The target is phosphoglycerate mutase from the Parcubacteria group.

Target sequence: MNKLFLITHPDVVIDPKQAIDEWVLSEKGIDRAKALMNESFWNNISVIYSSTESKAKTVAEMAAHKFGIPIFEKKCLVEIDRSSTGFMPFDEFMIVVNDFFKNPDKSCKGWETARAAMNRVSECTEQIMQKHPGENIALVGHGAAFALLLSYIKGVEPTFDLCQDGVGFVSEIDWDKREIISMWEKY

Starting minibinder sequence: MEDIKKILEKYIRKLPPDMYKRFRKRLEEMSEEDLEEIRKVYEAFGNNEEVAAAIFIIRLFFI

This is the structural model for those sequences.
Amino acid sequence: MNKLFLITHPDVVIDPKQAIDEWVLSEKGIDRAKALMNESFWNNISVIYSSTESKAKTVAEMAAHKFGIPIFEKKCLVEIDRSSTGFMPFDEFMIVVNDFFKNPDKSCKGWETARAAMNRVSECTEQIMQKHPGENIALVGHGAAFALLLSYIKGVEPTFDLCQDGVGFVSEIDWDKREIISMWEKY
Amino acid sequence: MEDIKKILEKYIRKLPPDMYKRFRKRLEEMSEEDLEEIRKVYEAFGNNEEVAAAIFIIRLFFI
């Protein structure tokens, strides 16, 4: 069986003085990550690949340490790049979010497009899984990036409907069949 | 002090029904600790409701 587990980071400390990609897990996020380490699926994971962002890396490192699983960092697993904008007022922000999904091939305000992000994460995932035939792999990353990967697997256009409903979730894919076994199981 | 939960509800109510329903559920599930984190952003940006509401969405879906 060649299974893929998509794991999103849990709760973070909101720090207005730092770039969002530098935000770290909150006390609640750490507690949830500890609870995640009790899940039995870890017993079958051969390798962990992590986003380079701290909030994902912390989760991946905890699992690697506890279970003795090899870990690798991949910049191609980071969240969608929206660094071209700072914090925006709510109404403007939601217009850009809506445009991101409705016009996936064209950037709004300099954001990485939904298509570019989907291609980045799916190509990254394809290359990873090609290295590990017959093995179970965990990727630790981010909600929007993995929602786009799920769109790729389902063969559908980017859509907000596939986004996780919060933070701290696990999705399980049968990679041989390219079938979603479960999507966004909260931990 | 402003009631952060009421502020966030005001903003998400502007969204299409499907999005409103999803975000309202998340808002109802927020702990006091979660609400306090949003309140800190609100205050750090000069009692900025629009930034606080944007951060509520960002912390759920785009981080």
């Amino acid at each position: 069986m060649n299974k893929l587990f998509l794991i999103t980071h849990p709760d973070v400390v909101i720090d207005p003085k730092q770039a969002i990609d530098e935000w770290v897990l909150s006390e609640k996020g750490i507690d949830r990550a500890k609870a995640l380490m009790n899940e039995s699926f870890w017993n079958n994971i051969s390798v962990i690949y992590s986003s380079t962002e701290s909030k994902a890396k912390t989760v991946a490192e905890m699992a690697a340490h506890k279970f003795g699983i090899p870990i690798f960092e991949k910049k191609c697993l980071v969240e969608i790049d929206r660094s071209s904008t700072g914090f925006m007022p709510f109404d403007e922000f939601m217009i850009v979010v809506n445009d991101f999904f409705k016009n996936p091939d064209k950037s709004c305000k300099g954001w990485e497009t939904a298509r570019a992000a989907m291609n980045r994460v799916s190509e990254c995932t394809e290359q990873i899984m090609q290295k590990h035939p017959g093995e179970n792999i965990a990727l630790v990353g981010h909600g929007a990036a993995f929602a786009l990967l799920l769109s790729y697997i389902k063969g559908v256009e980017p859509t907000f409907d596939l986004c996780q409903d919060g933070v701290g979730f696990v999705s399980e894919i049968d990679w041989d069949k390219r079938e979603i076994i479960s999507m966004w199981e909260k931990y | 002090m402003e009631d952060i939960k009421k502020i966030l509800e005001k903003y998400i109510r502007k969204l299409p029904p499907d999005m409103y329903k999803r975000f309202r559920k998340r808002l109802e599930e927020m702990s006091e600790e979660d609400l306090e984190e949003i309140r800190k952003v609100y205050e750090a940006f000069g009692n900025n409701e629009e930034v606080a509401a944007a951060i509520f969405i960002i912390r759920l879906f785009f981080i």

All structures and effects on binding described here are computed predictions, not measurements.

## Step 1: Glu33Gln+Glu37Trp

Both mutations fall in helix 3 of the binder, where Glu33 lies near the like-charged target Glu27 and Glu37 grazes target Val13 and Ile14. Predicted affinity is much lower, so the starting design remains the current lead. Gln33 finds no stable partner, and Trp37 only brushes target Ser26. A large ring left unburied may outweigh any relief of repulsion, although the two effects cannot be separated.

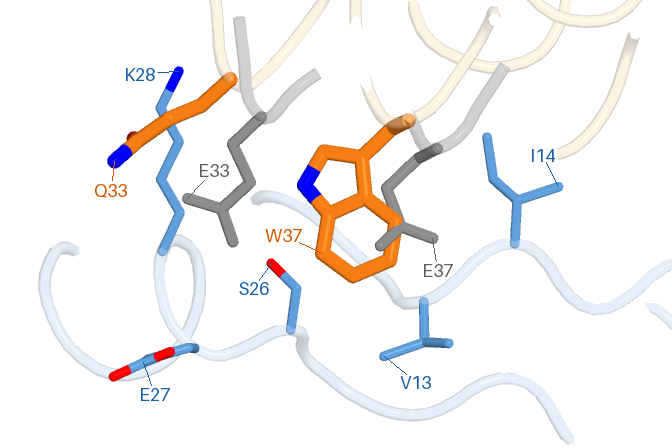
Glu33Gln+Glu37Trp, with old side chains in gray, new ones in orange, and target Val13, Ile14, Ser26, Glu27 and Lys28 in blue. Throughout, dashed lines are the polar contacts of just the one model drawn; the description keeps to bonds found in a majority of the models.

## Step 2: Phe45Val+Phe61Asn

Binder Phe45, in helix 3, rests on target Pro16 and Phe87, while binder Phe61, in helix 4, lies against target Phe160 and Cys163 to Asp165. The double mutant ranks worse. Val45 keeps only the proline contact, and Asn61 scarcely reaches the target. Lost hydrophobic packing at either site could be responsible.

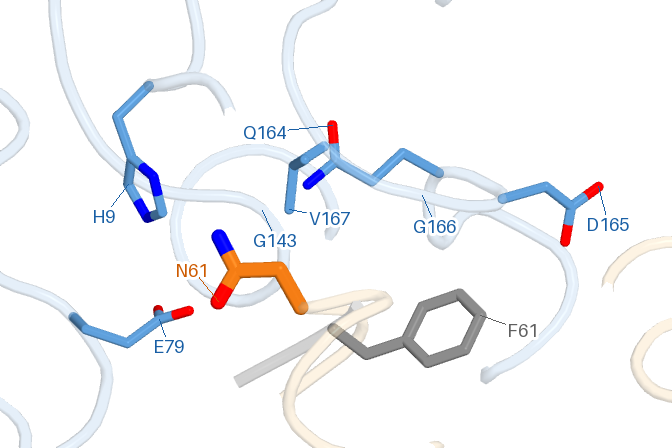
Phe61Asn, near target Gly143 and Gln164 to Val167.

## Step 3: Glu50Ala

In helix 4, binder Glu50 touches target Pro89 and forms a backbone hydrogen bond with target Phe90. Alanine is predicted to improve binding and enters the current lead. Both contacts persist, so they do not explain the gain. One possibility is that it helps to remove a negative charge near target Asp91.

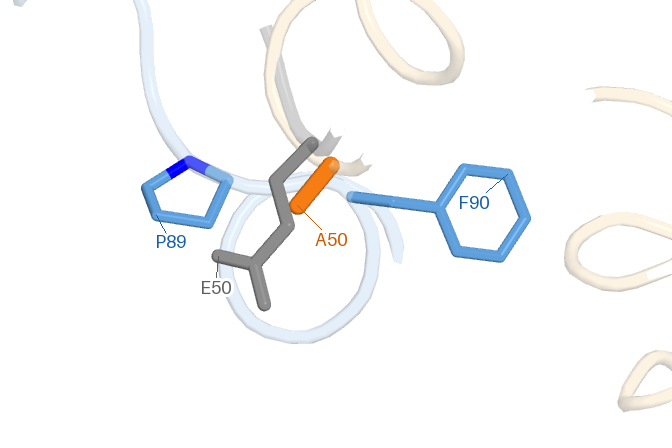
Glu50Ala, beside target Pro89 and Phe90.

## Step 4: Glu37Asn

Binder Glu37, in marginal contact with target Val13 and Ile14, now becomes asparagine. Predicted affinity is essentially unchanged, and glutamate stays. Asn37 settles against target Ile14, but the extra packing appears to be worth little.

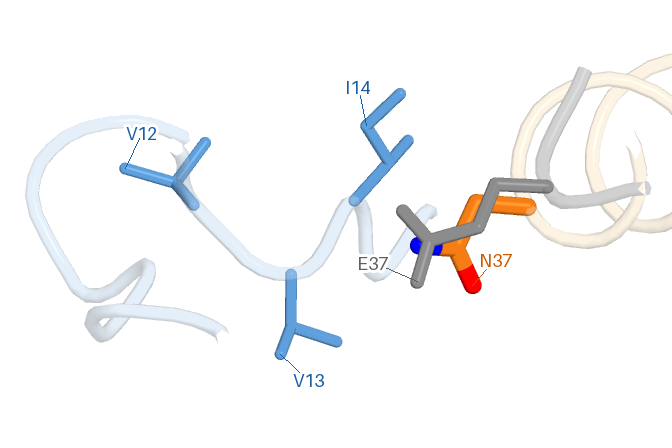
Glu37Asn, alongside target Val12, Val13 and Ile14.

## Step 5: Phe62Met

Phe62, in the binder's terminal loop, sits among target Ile80, Arg82, Phe93, Val97 and Ala144. The methionine variant is expected to be a weaker binder. It retains target Ile80 and Phe93 and reaches Trp111, but no longer packs against the other three. A flexible chain probably fills this pocket less well than a flat ring.

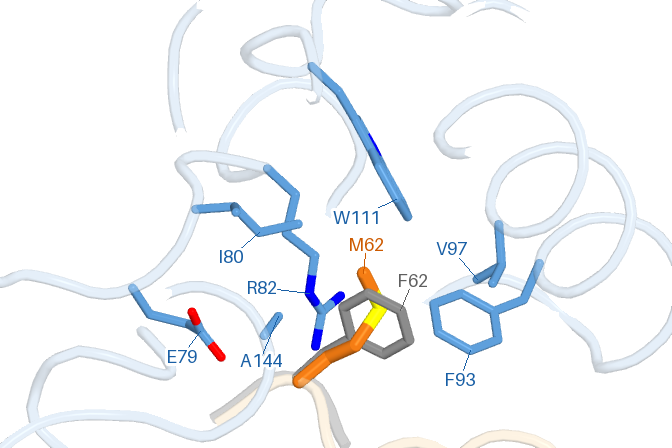
Phe62Met, among target Ile80, Arg82, Phe93, Val97, Trp111 and Ala144.

## Step 6: Leu15Trp

Binder Leu15, in the loop after helix 1, contacts target Phe90 and Met94. With tryptophan here, the design ranks far worse. Trp15 keeps both partners and adds target Val97, while binder Ile57 loses target Met94. The bulky indole may disturb neighboring packing, though the contacts alone hardly explain so large a drop.

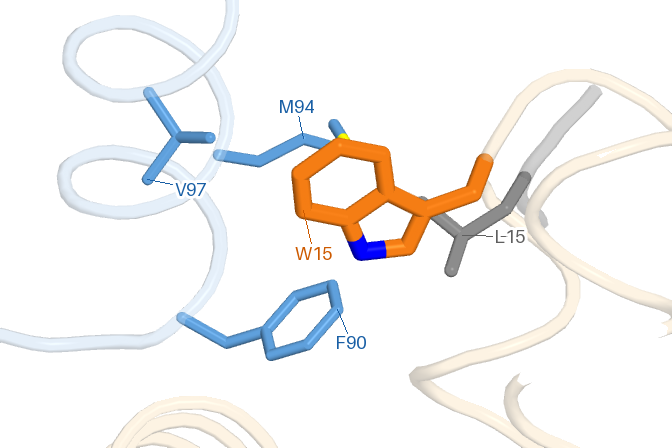
Leu15Trp, facing target Phe90, Met94 and Val97.

## Step 7: Ala50Trp

Tryptophan next replaces binder Ala50, which touches target Pro89 and hydrogen-bonds to the backbone of target Phe90. This is predicted to impair binding severely. Trp50 gives up both interactions and leans on target Asp91, while binder Ala54 and Ile58 lose target Phe93 and Arg82, respectively. The ring seems too large to let helix 4 seat closely.

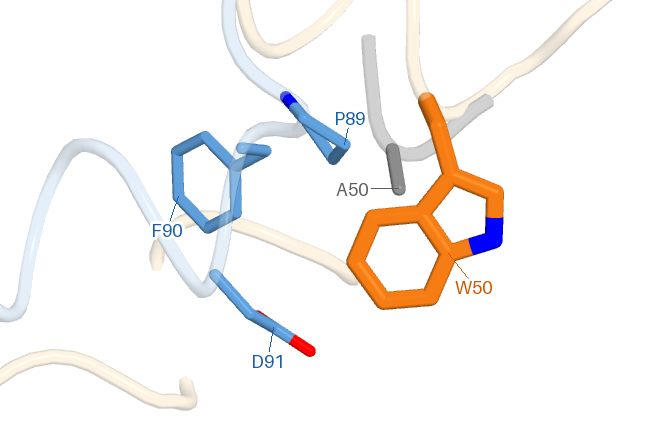
Ala50Trp, with target Pro89, Phe90 and Asp91.

## Step 8: Met19Tyr+Leu60Tyr

Binder Met19, in helix 2, meets target Phe160, and binder Leu60, in helix 4, meets target Gly166. Predicted affinity is lower with tyrosine at both positions. Tyr19 adds target Met94 and Tyr60 adds target Asp165, yet binder Ala50 and Ala54 part from target Pro89 and Phe93. Either ring might be making its new contact at the cost of shifting helix 4.

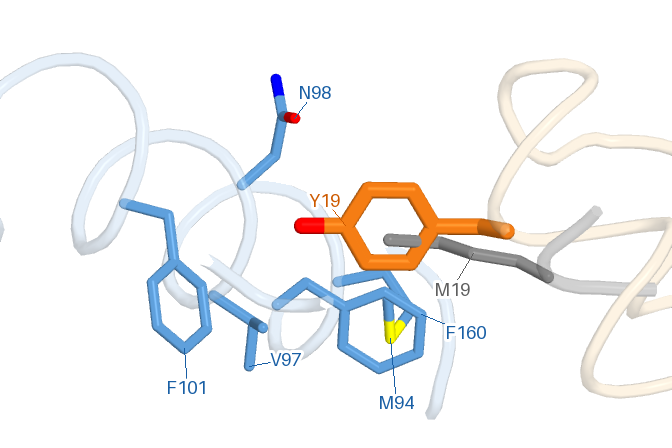
Met19Tyr, near target Met94, Val97, Phe101 and Phe160.

## Step 9: Phe61Met

In the current lead, Phe61 lies against target Phe160, Gln164 and Asp165. Methionine ranks about the same and is not adopted. Met61 contacts target Phe160 and Cys163, with a backbone hydrogen bond to target Ala144. Read alongside step 2, this suggests that a sizeable nonpolar side chain suffices here, aromatic or not.

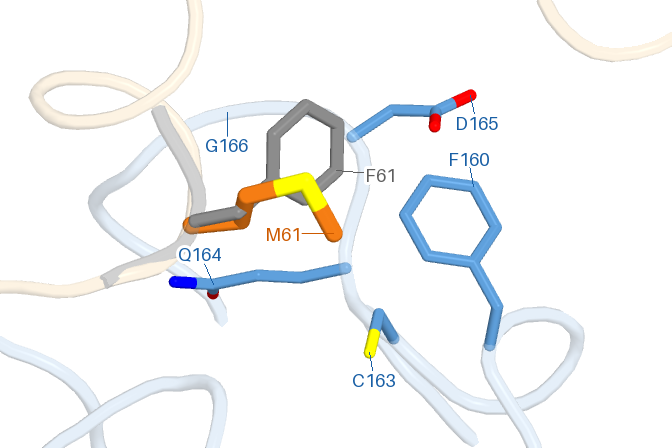
Phe61Met, beside target Phe160 and Cys163 to Gly166.

## Step 10: Phe62Tyr

This mutation adds a hydroxyl to binder Phe62, in the pocket lined by target Ile80, Arg82, Phe93, Val97 and Ala144. The result is expected to be a much weaker binder. Tyr62 leaves the pocket for target His9, Trp23 and Lys55, hydrogen-bonding to the lysine. The largely nonpolar pocket probably offers the hydroxyl neither room nor a suitable partner.

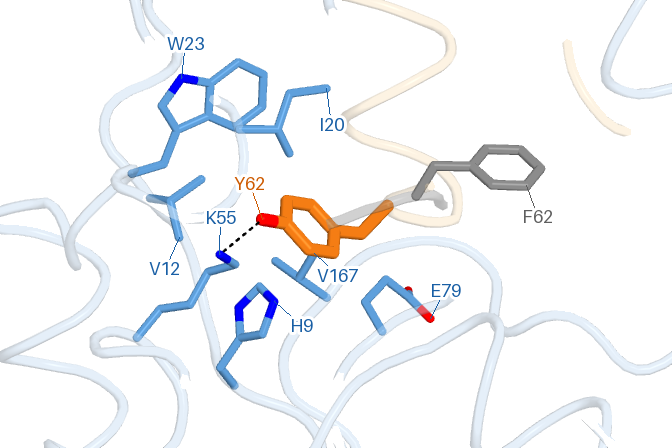
Phe62Tyr, with target His9, Trp23, Lys55 and their neighbors.

## Step 11: Arg59Thr+Leu60Thr

Near the end of helix 4, binder Arg59 touches target Ile14 and binder Leu60 touches target Gly166. Predicted affinity is higher with the two threonines, and both are carried forward. Thr59 keeps the isoleucine contact, while Thr60 rests on target Asp165 and forms a backbone hydrogen bond with target Gly166. Binder Ile63 gains another with target Gly143. Smaller side chains may let the terminus fit more closely, and removing the arginine may avoid repulsion from target Lys28, which it approaches in steps 1 and 2. Neither mutation can be credited alone.

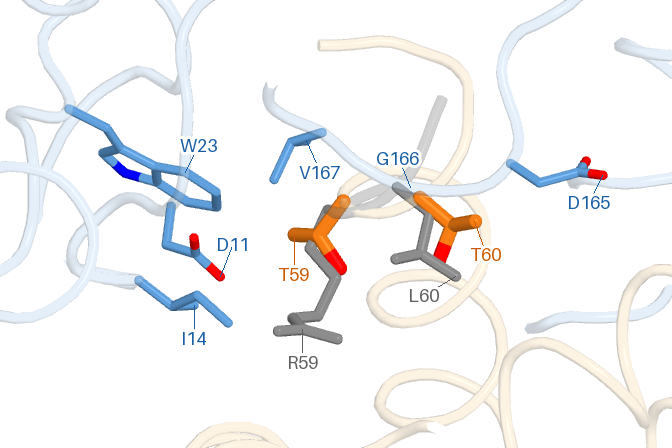
Arg59Thr+Leu60Thr, near target Ile14, Asp165 and Gly166.

## Step 12: Leu15Glu+Ala50Arg

Charged residues replace binder Leu15, which covers target Phe90 and Met94, and binder Ala50, which adjoins target Pro89 and Phe90. The pair ranks far worse than the current lead. Arg50 preserves the alanine's contacts, whereas Glu15 has no lasting hold on the target. A carboxylate facing a hydrophobic patch is a likely cause, but the arginine's bulk may contribute.

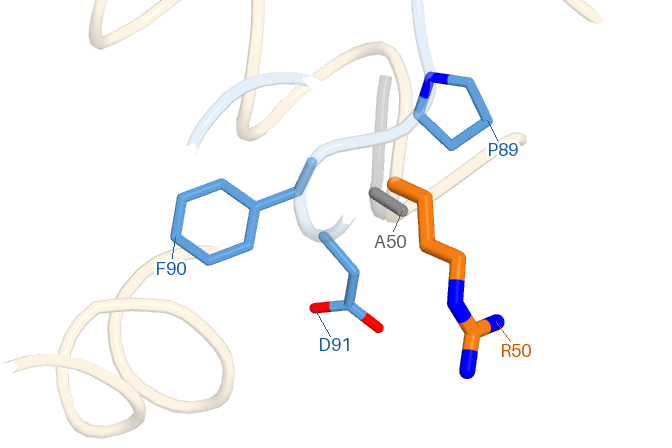
Ala50Arg, beside target Pro89, Phe90 and Asp91.

## Step 13: Met19Leu

Binder Met19, whose partner is target Phe160, is now mutated alone. Leucine is predicted to improve binding, and this design becomes the current lead. Leu19 touches the same ring, while binder Arg22 and Phe23 stop packing against it, so the contacts offer no clear explanation. The less flexible leucine may lose less freedom on binding.

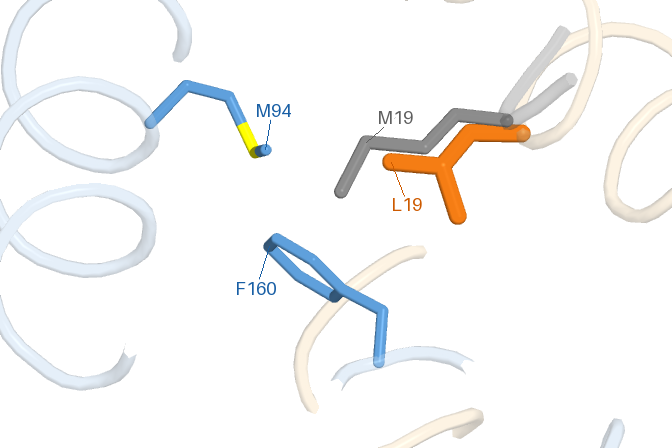
Met19Leu, with target Met94 and Phe160.

## Step 14: Ile63Asn

The binder's last residue, Ile63, nestles among target His9, Val12, Ile20, Trp23 and Lys55. Asparagine lowers the predicted affinity. Asn63 makes backbone hydrogen bonds to target His9, Glu79 and His142, but all the side-chain packing disappears. Polar anchoring apparently cannot substitute for filling this site with a hydrophobic group.

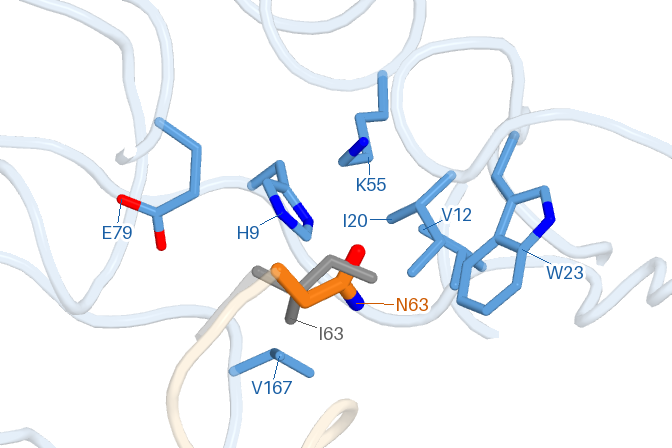
Ile63Asn, among target His9, Val12, Ile20, Trp23 and Lys55.

## Step 15: Val51Lys

Binder Val51, in helix 4, only skims the target stretch from Phe87 to Phe90. The lysine variant ranks about level with the current lead, which is kept. Lys51 lies against target Pro89, and the position is probably exposed enough to leave its charge in solvent.

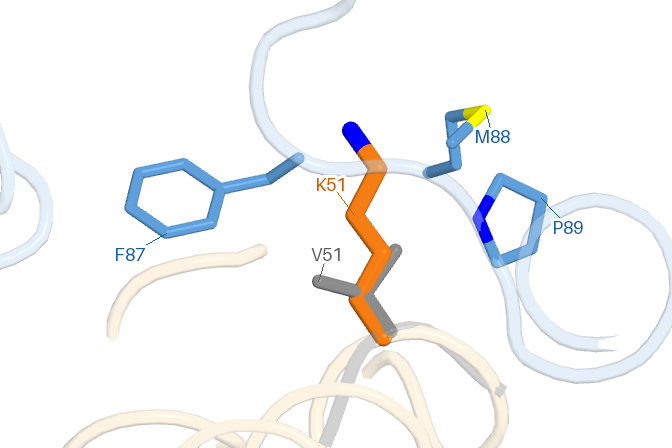
Val51Lys, alongside target Phe87, Met88 and Pro89.

## Step 16: Arg22Glu

From helix 2, binder Arg22 forms a salt bridge with target Asp165 and hydrogen-bonds to the backbone of target Phe160 and Cys163. Reversing its charge is predicted to impair binding greatly. Glu22 loses all these interactions and sits close to the aspartate, so the penalty likely combines lost hydrogen bonds with new repulsion.

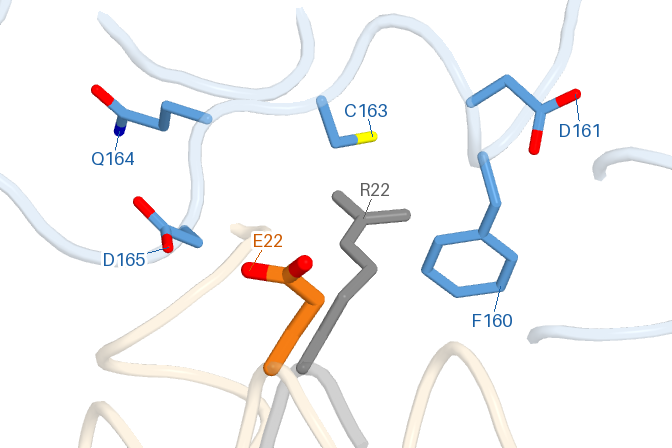
Arg22Glu, facing target Phe160, Cys163 and Asp165.

## The final design and the target's preferences

The best design is that of step 13, which carries Met19Leu+Glu50Ala+Arg59Thr+Leu60Thr. It ranks far better than the starting design, and its interface is predicted with confidence.

Final sequence: MEDIKKILEKYIRKLPPDLYKRFRKRLEEMSEEDLEEIRKVYEAFGNNEAVAAAIFIITTFFI

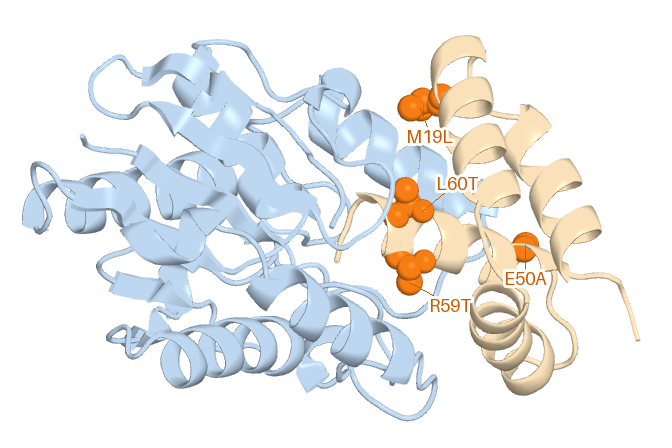
The final complex, with the target in pale blue, the binder in pale orange and the mutated side chains as orange spheres.

The predictions favor a binder that ends in two hydrophobic anchors: phenylalanine at position 62, against target Ile80, Val97 and Ala144, and isoleucine at 63, against target Val12, Ile20 and Trp23. They also favor arginine at binder position 22, paired with target Asp165 and the nearby backbone. Moderately sized nonpolar side chains suit the other hydrophobic patches, with binder Leu15 and Ile57 on target Phe90 and Met94, and binder Leu19 and either Phe61 or Met61 on target Phe160. Along helix 4, compact residues are preferred: alanine at 50 and, tested only together, threonines at 59 and 60.

Binder positions 37 and 51 accept asparagine and lysine, respectively, without predicted benefit. The predictions argue against tryptophan at 15 or 50, tyrosine or methionine at 62, asparagine at 63 and an acid at 22. Overall, they reward side chains that match the size and polarity of their site over larger ones that merely reach more of the target.